Student: The target is SH3 domain-binding glutamic acid-rich-like protein: MTVTLFYASVSGNQEVKKQQQRIMMVLDGCNIPYNLVDICQSNEDKELMRKLVGDSKALPPQICNGNDYCGDFKAFENAVEMETLKQFLKLQ

The starting nanobody, numbered sequentially along its chain, is: QLQLVESGGGLVQAGGSLRLSCTASGSTWYEGWFRQGPGKEREFVAYIFVDDGSTYYADSVKGRFTISRDNAKNTLYLQMNSLKSEDTAVYYCAAYASGRTAQRVWGKGTRVTVSS

This is the structural model for those sequences.
């Protein structure tokens, strides 16, 4: 199963952009493999993200492992701070 | 299919400088350098986002290494200054191809040896 980051390549929100970059930097710094899915290029992928989150209004960034929802940016940052990142990503 | 070709590795004395290049065969948007030293795991070195030029560096190289990009040549650079023996490694460029779903693509690597 592979970690997936759902993200928006086009965003007028600078905070969302910084959040997405932060996630990528942390995952790469920890040598955790992941895929990127750009919800701006596919309505199907946007709806998939929202289905996995369980919220029809969910916004990127969102993190999944296969079909399992891991969390949003706030949950991700908490996992980094608590040193539980691999548990959060369902890699253990 | 995206291909990445590194060049510029070699032998250099400590305190010296070296510039690595990586040419991509297609469109990319998130490009970076990793390295793997003898007996060590591969580690992150630096990243650049193609769209806005934002950069990020590993703590071990901050202030000494500079990542940059020439968009006209589709080429990524790593300027390495004040080199130390611990910078000895095979350096790999990596990128995400533009597209709906992307996996990271890796180059074959270029060796850098820093001698004292």
């Amino acid at each position: 199963m592979t970690v997936t980051l759902f993200y928006a390549s086009v965003s007028g929100n600078q905070e969302v952009k910084k959040q997405q970059q932060r996630i990528m930097m942390v995952l790469d710094g920890c040598n955790i493999p992941y895929n990127l899915v750009d919800i701006c290029q596919s309505n199907e992928d946007k709806e998939l993200m929202r289905k996995l989150v369980g919220d029809s209004k969910a916004l990127p960034p969102q993190i999944c492992n296969g079909n399992d929802y891991c969390g949003d940016f706030k949950a991700f940052e908490n996992a980094v701070e608590m040193e539980t990142l691999k548990q959060f990503l369902k890699l253990q | 299919q995206l291909q990445l070709v590194e060049s510029g590795g070699g032998l250099v004395q400590a305190g010296g400088s070296l510039r690595l290049s990586c040419t991509a065969s297609g469109s990319t948007w998130y490009e970076g350098w990793f390295r793997q030293g003898p007996g060590k795991e591969r580690e992150f070195v630096a990243y650049i986002f193609v769209d806005d030029g934002s950069t990020y560096y590993a703590d071990s190289v901050k202030g000494r290494f500079t990542i940059s990009r020439d968009n006209a040549k589709n080429t990524l650079y790593l300027q390495m200054n004040s080199l130390k023996s611990e910078d000895t490694a095979v350096y790999y460029c990596a990128a995400y191809a533009s597209g709906r779903t992307a996996q990271r693509v890796w180059g074959k690597g270029t060796r850098v040896t820093v001698s004292s």

Tutor: Every structure and change in binding here is a computer prediction, not a laboratory measurement.

Student: Binder Thr101 grazes target Leu36 and Val37. If we introduce Thr101Val, should we expect improvement?

Tutor: No, expect no meaningful change. Valine rests against target Val37, while binder Asp51 loses its salt bridge to target Lys17, so the effects may cancel. The starting design remains the running best.

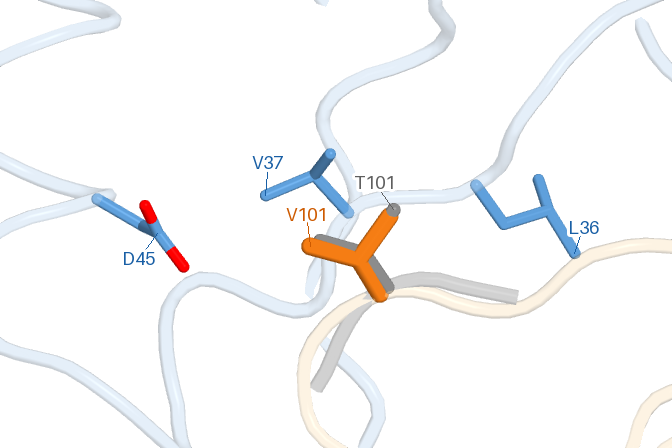
Thr101Val is shown with the old side chain gray, the new one orange, and target Leu36, Val37 and Asp45 blue. In every panel, a dashed line is a polar contact in that particular model; only those that persist from model to model count as bonds in the text.

Student: Binder Tyr30 lies against target Met24 and hydrogen-bonds to Asp28. Does Tyr30Phe gain or lose affinity?

Tutor: It loses predicted affinity and is dropped. Its placement is uncertain, but keeping a bulky ring near target Asp28 without the hydroxyl may leave that carboxylate short of a partner.

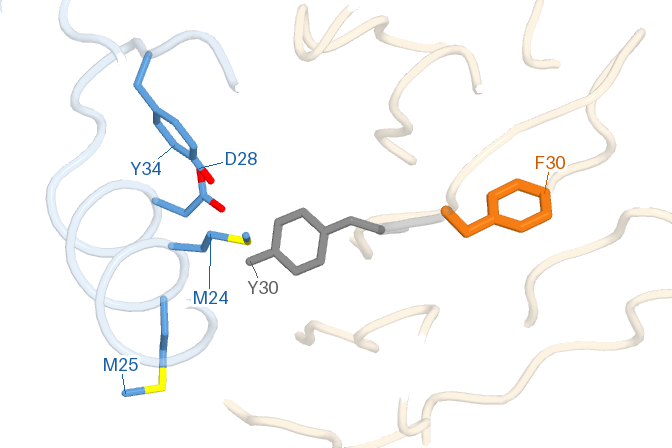
Tyr30Phe is overlaid on the earlier pose beside target Met24, Met25, Asp28 and Tyr34.

Student: Binder Arg100 forms salt bridges with target Glu44 and Asp45, touches Ser42, and pairs backbones with Asp38. Would Arg100Gln beat the running best?

Tutor: Probably not; they're predicted to be even, so arginine stays. Glutamine finds no lasting contact, and binder Tyr56 loses its hydrogen bond to target Gln21. The contacts don't explain why this costs so little.

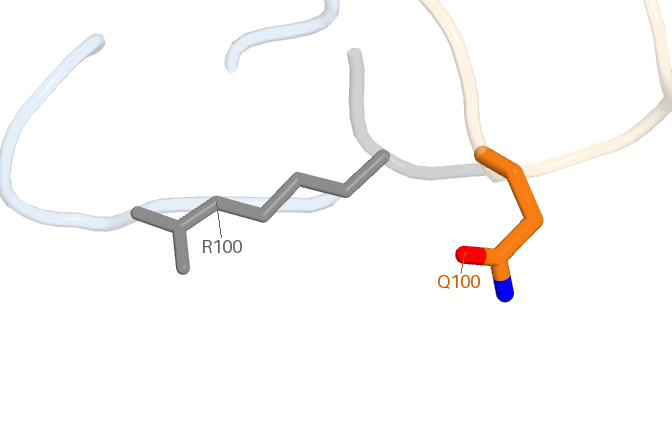
Arg100Gln is shown with the old binder superimposed on the new pose.

Student: Binder Tyr56 hydrogen-bonds to target Gln21 and leans on it and Met25. Would Tyr56Leu compromise the hold?

Tutor: Yes, the predicted hold weakens, so tyrosine stays. No reliable pose emerges. Leucine is hydrophobic, but presumably cannot match a ring that both covers methionine and offers glutamine a hydroxyl.

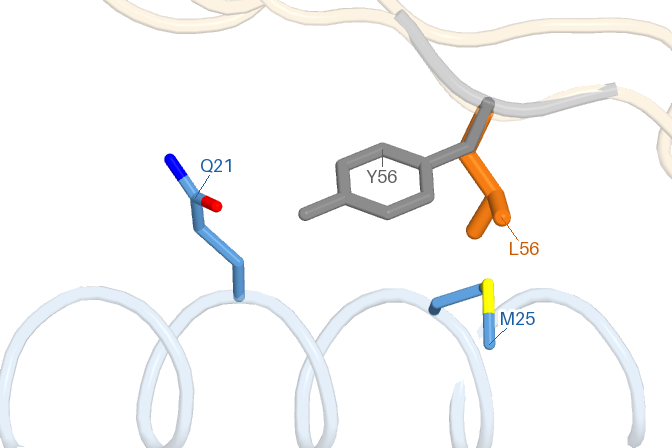
Tyr56Leu is overlaid on the earlier pose beside target Gln21 and Met25.

Student: Binder Tyr47 presses against target Asp28 and hydrogen-bonds to it. How would Tyr47Arg change the interaction?

Tutor: It is expected to weaken it, and isn't kept. The new contacts are uncertain. Although arginine complements aspartate's charge, this spot may depend on the shape and rigidity of tyrosine.

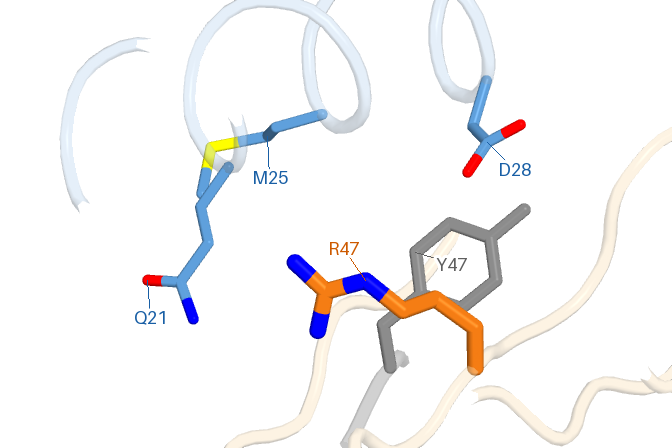
Tyr47Arg appears with target Gln21, Met25 and Asp28.

Student: Binder Phe49 covers target Gln21 and Met24, and binder Tyr56 meets Gln21 and Met25. Binder Arg104 forms a salt bridge with target Asp28 and a hydrogen bond with Tyr34. Is Phe49Ser+Tyr56Ser+Arg104Trp a help, a hindrance, or neither?

Tutor: A predicted hindrance, so it is discarded. There is no dependable pose. Losing two rings along the target helix and a charge pair could each hurt, but their effects can't be separated.

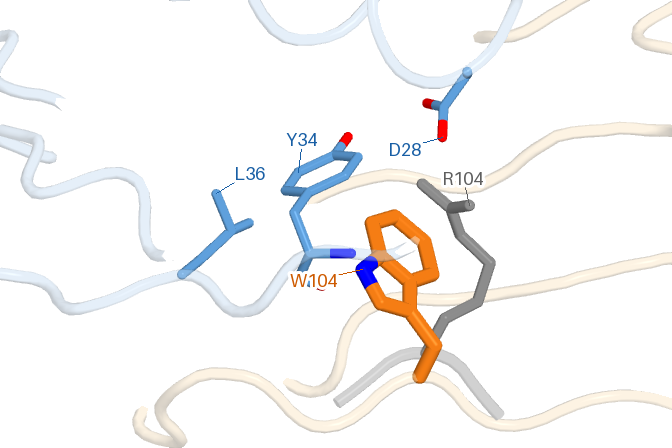
Arg104Trp is overlaid on the earlier pose beside target Asp28, Tyr34 and Leu36.

Student: Binder Trp29 nestles against target Tyr7, Met24 and Leu36. Should we expect Trp29Tyr to improve the binder?

Tutor: Yes, improvement is expected, and this becomes the running best. Tyrosine touches the same residues, while binder Asp51 loses its salt bridge to target Lys17. The smaller ring may fit this hydrophobic patch between helix and strands more comfortably, though the contacts alone don't explain the gain.

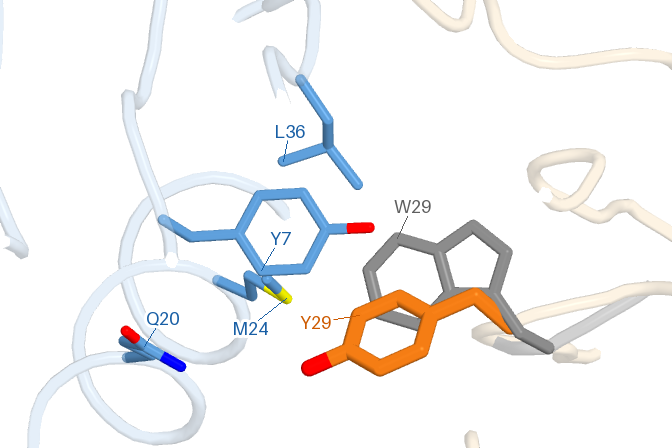
Trp29Tyr appears with target Tyr7, Gln20, Met24 and Leu36.

Student: Binder Gly99 just brushes target Asp38 and Gln41. Does adding Gly99Arg gain or lose affinity?

Tutor: It loses computed affinity, so this mutant is set aside. Arginine only skims the same residues, while packing disappears between binder Phe44 and target Gly29, and between binder Arg100 and target Asp45. Whether those losses cause the decline is unclear.

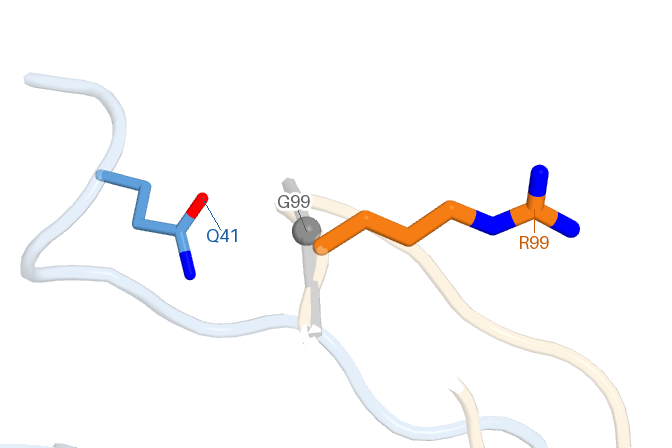
Gly99Arg appears with target Gln41.

Student: Binder Asp52 and Tyr56 both hydrogen-bond to target Gln21, and binder Arg100 pairs with target Glu44 and Asp45. Would Asp52Lys+Tyr56Thr+Arg100His beat the running best?

Tutor: Probably not; it is predicted to fall far short and is dropped. Without a trustworthy pose, I can only suggest that disturbing both of those Gln21 partners while removing the arginine is too much at once.

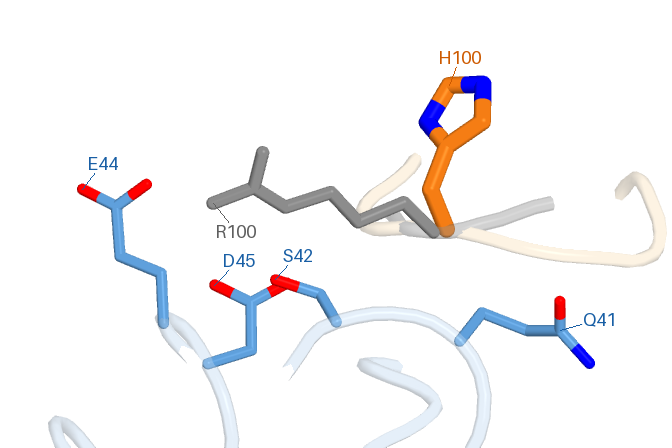
Arg100His appears with target Gln41, Ser42, Glu44 and Asp45.

Student: Binder Tyr29 sits on target Tyr7, Met24 and Leu36, binder Tyr56 on Gln21 and Met25, and binder Arg104 bonds with Asp28 and Tyr34. Would Tyr29Phe+Tyr56Arg+Arg104Asn compromise the hold?

Tutor: Yes, severely in the prediction, so none is kept. The mutant cannot be placed reliably. It gives up hydroxyls, a ring and the charge facing target Asp28, any of which might contribute.

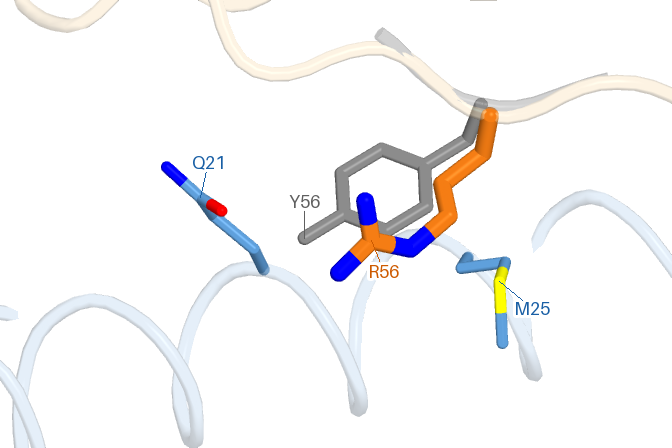
Tyr56Arg is overlaid on the earlier pose beside target Gln21 and Met25.

Student: Binder Gln103 makes glancing contact with target Asn35. How would Gln103Arg change the interaction?

Tutor: It isn't expected to change it, and the running best stands. Arginine also hardly reaches target Asn35, so the added charge seems to find little to do.

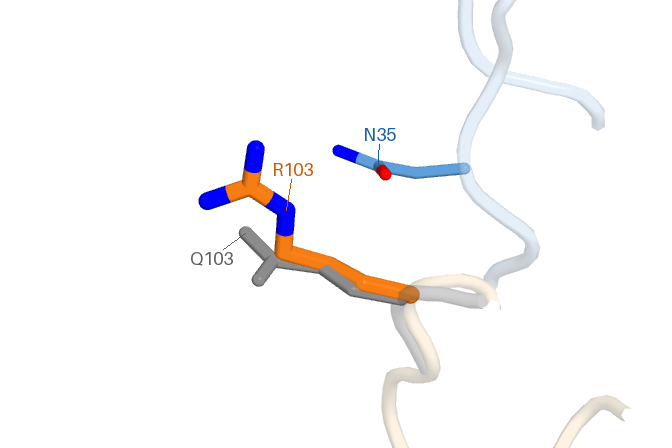
Gln103Arg appears with target Asn35.

Student: Binder Arg104 has its salt bridge to target Asp28 and hydrogen bond to Tyr34. What's your verdict on Arg104Phe alone?

Tutor: A large predicted hindrance, so arginine stays. No clear pose results, but phenylalanine can make neither bond, and a nonpolar ring probably suits the acidic target Asp28 poorly.

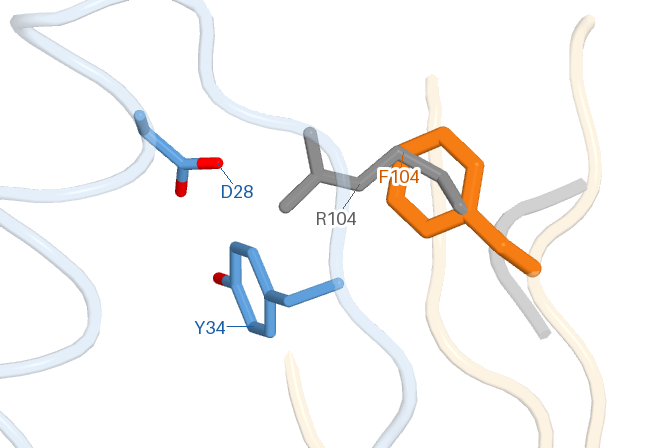
Arg104Phe is overlaid on the earlier pose beside target Asp28 and Tyr34.

Student: Binder Ser98 has no consistent target contact, binder Gly99 brushes target Asp38 and Gln41, and binder Gln103 grazes Asn35. Should we expect improvement from Ser98Arg+Gly99Arg+Gln103Arg?

Tutor: Yes, improvement is expected, and all three join Tyr29 in the running best. Binder Arg98 lightly touches target Gln41, and the other two remain marginal. Extra positive charge may suit the nearby acidic target Asp38, Glu44 and Asp45. Yet Gly99Arg alone fares worse, with the same packing losses seen here, and Gln103Arg alone is neutral, so the credit belongs to the combination.

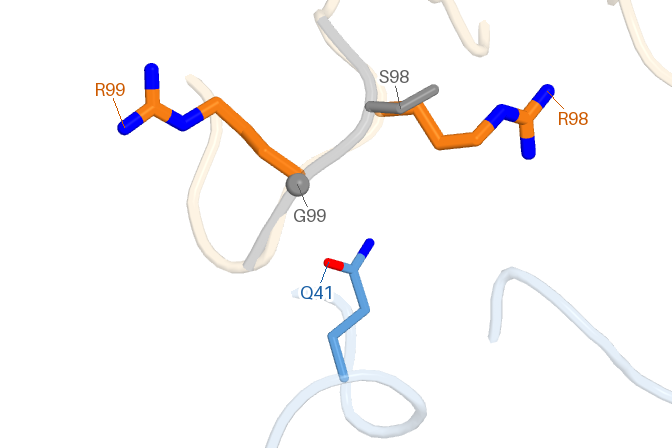
Ser98Arg and Gly99Arg appear with target Gln41.

Student: Binder Phe49 covers target Gln21 and Met24. Binder Arg100 and Ala102 pair backbones with target Asp38 and Leu36 respectively, and the arginine also engages Gln41, Ser42, Glu44 and Asp45. Does Phe49Thr+Arg100Leu+Ala102Gly gain or lose affinity?

Tutor: It loses a great deal of predicted affinity and is discarded. Its contacts are unresolved. A ring and salt bridges are removed, and flexible glycine might loosen the pairing along the target strand, but no single replacement can be blamed.

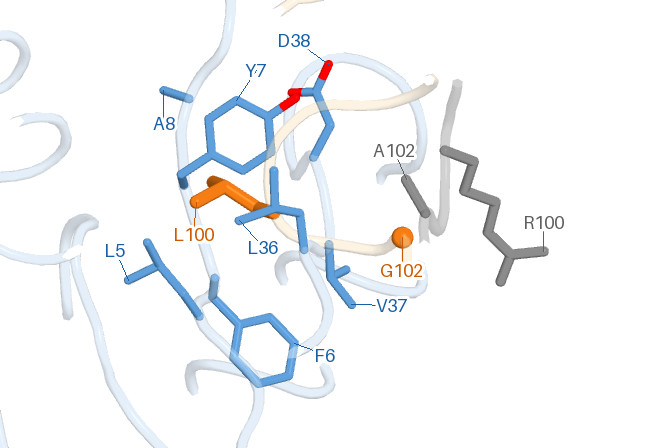
Arg100Leu and Ala102Gly are overlaid on the earlier pose, with target residues including Tyr7, Leu36, Val37 and Asp38.

Student: Binder Tyr30 still touches target Met24 and hydrogen-bonds to Asp28. Would Tyr30Ala beat the running best?

Tutor: Most likely, yes; it is predicted to bind better and is carried forward. Alanine scarcely reaches target Met24, but binder Tyr96 now packs against that methionine and hydrogen-bonds to target Asp28 and to Tyr34's side chain instead of its backbone. Binder Arg100 loses its bridge to target Glu44, and binder Arg104 its bond to Tyr34. Removing the ring plausibly lets Tyr96 take over, whereas phenylalanine would remove the hydroxyl without freeing the space.

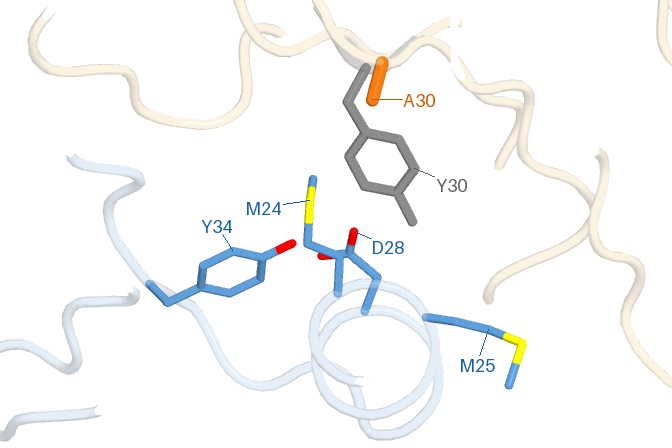
Tyr30Ala appears with target Met24, Met25, Asp28 and Tyr34.

Student: Binder Phe49 rests on target Gln21 and Met24. Would Phe49Tyr compromise the hold?

Tutor: Yes, the modelled hold is far weaker, so phenylalanine stays. No convincing pose is available, but the added hydroxyl may be crowded or buried without a partner.

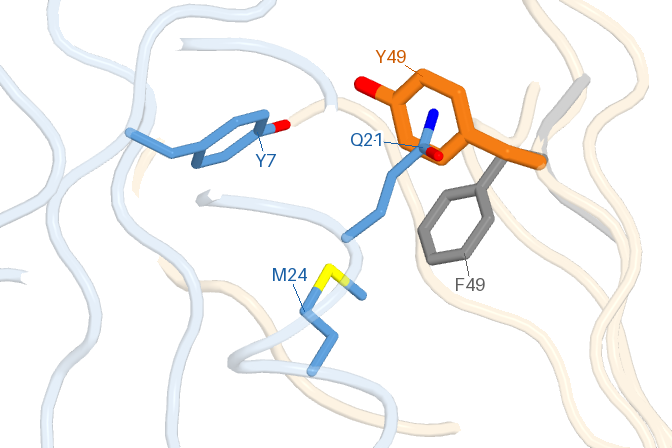
Phe49Tyr is overlaid on the earlier pose beside target Tyr7, Gln21 and Met24.

Student: Which design is best overall?

Tutor: The one carrying Trp29Tyr+Tyr30Ala+Ser98Arg+Gly99Arg+Gln103Arg. Its interface is confidently modelled, and it is predicted to bind far better than the start: QLQLVESGGGLVQAGGSLRLSCTASGSTYAEGWFRQGPGKEREFVAYIFVDDGSTYYADSVKGRFTISRDNAKNTLYLQMNSLKSEDTAVYYCAAYARRRTARRVWGKGTRVTVSS

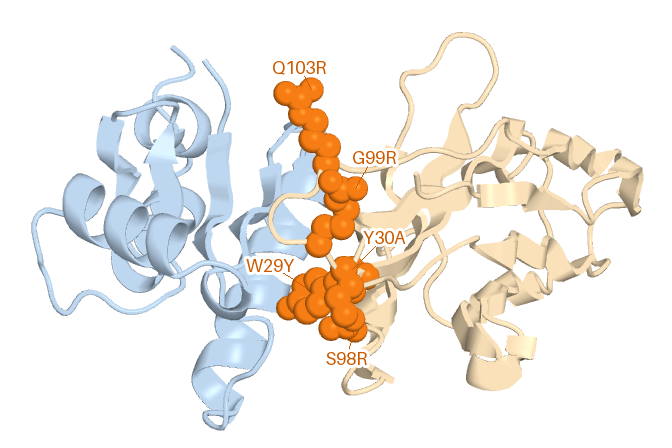
The final complex shows the target pale blue, the binder pale orange, and side chains that differ from the start as orange spheres.

Student: What does this target want from a binder?

Tutor: The predictions favor aromatic cover along the target helix bearing Gln21, Met24 and Met25, with tyrosine at binder positions 29 and 56 and phenylalanine at 49. They favor surrounding target Asp28 with polar partners, namely binder Tyr47, Tyr96 and Arg104, with a small residue at 30 apparently making room. Binder positions 100 and 102 pair backbones with the target strand, and arginines at 98, 99 and 103 are favored as a set.

They disfavor arginine at binder position 99 alone, phenylalanine at 30 or 104, arginine at 47, leucine at 56, and even an added hydroxyl at 49.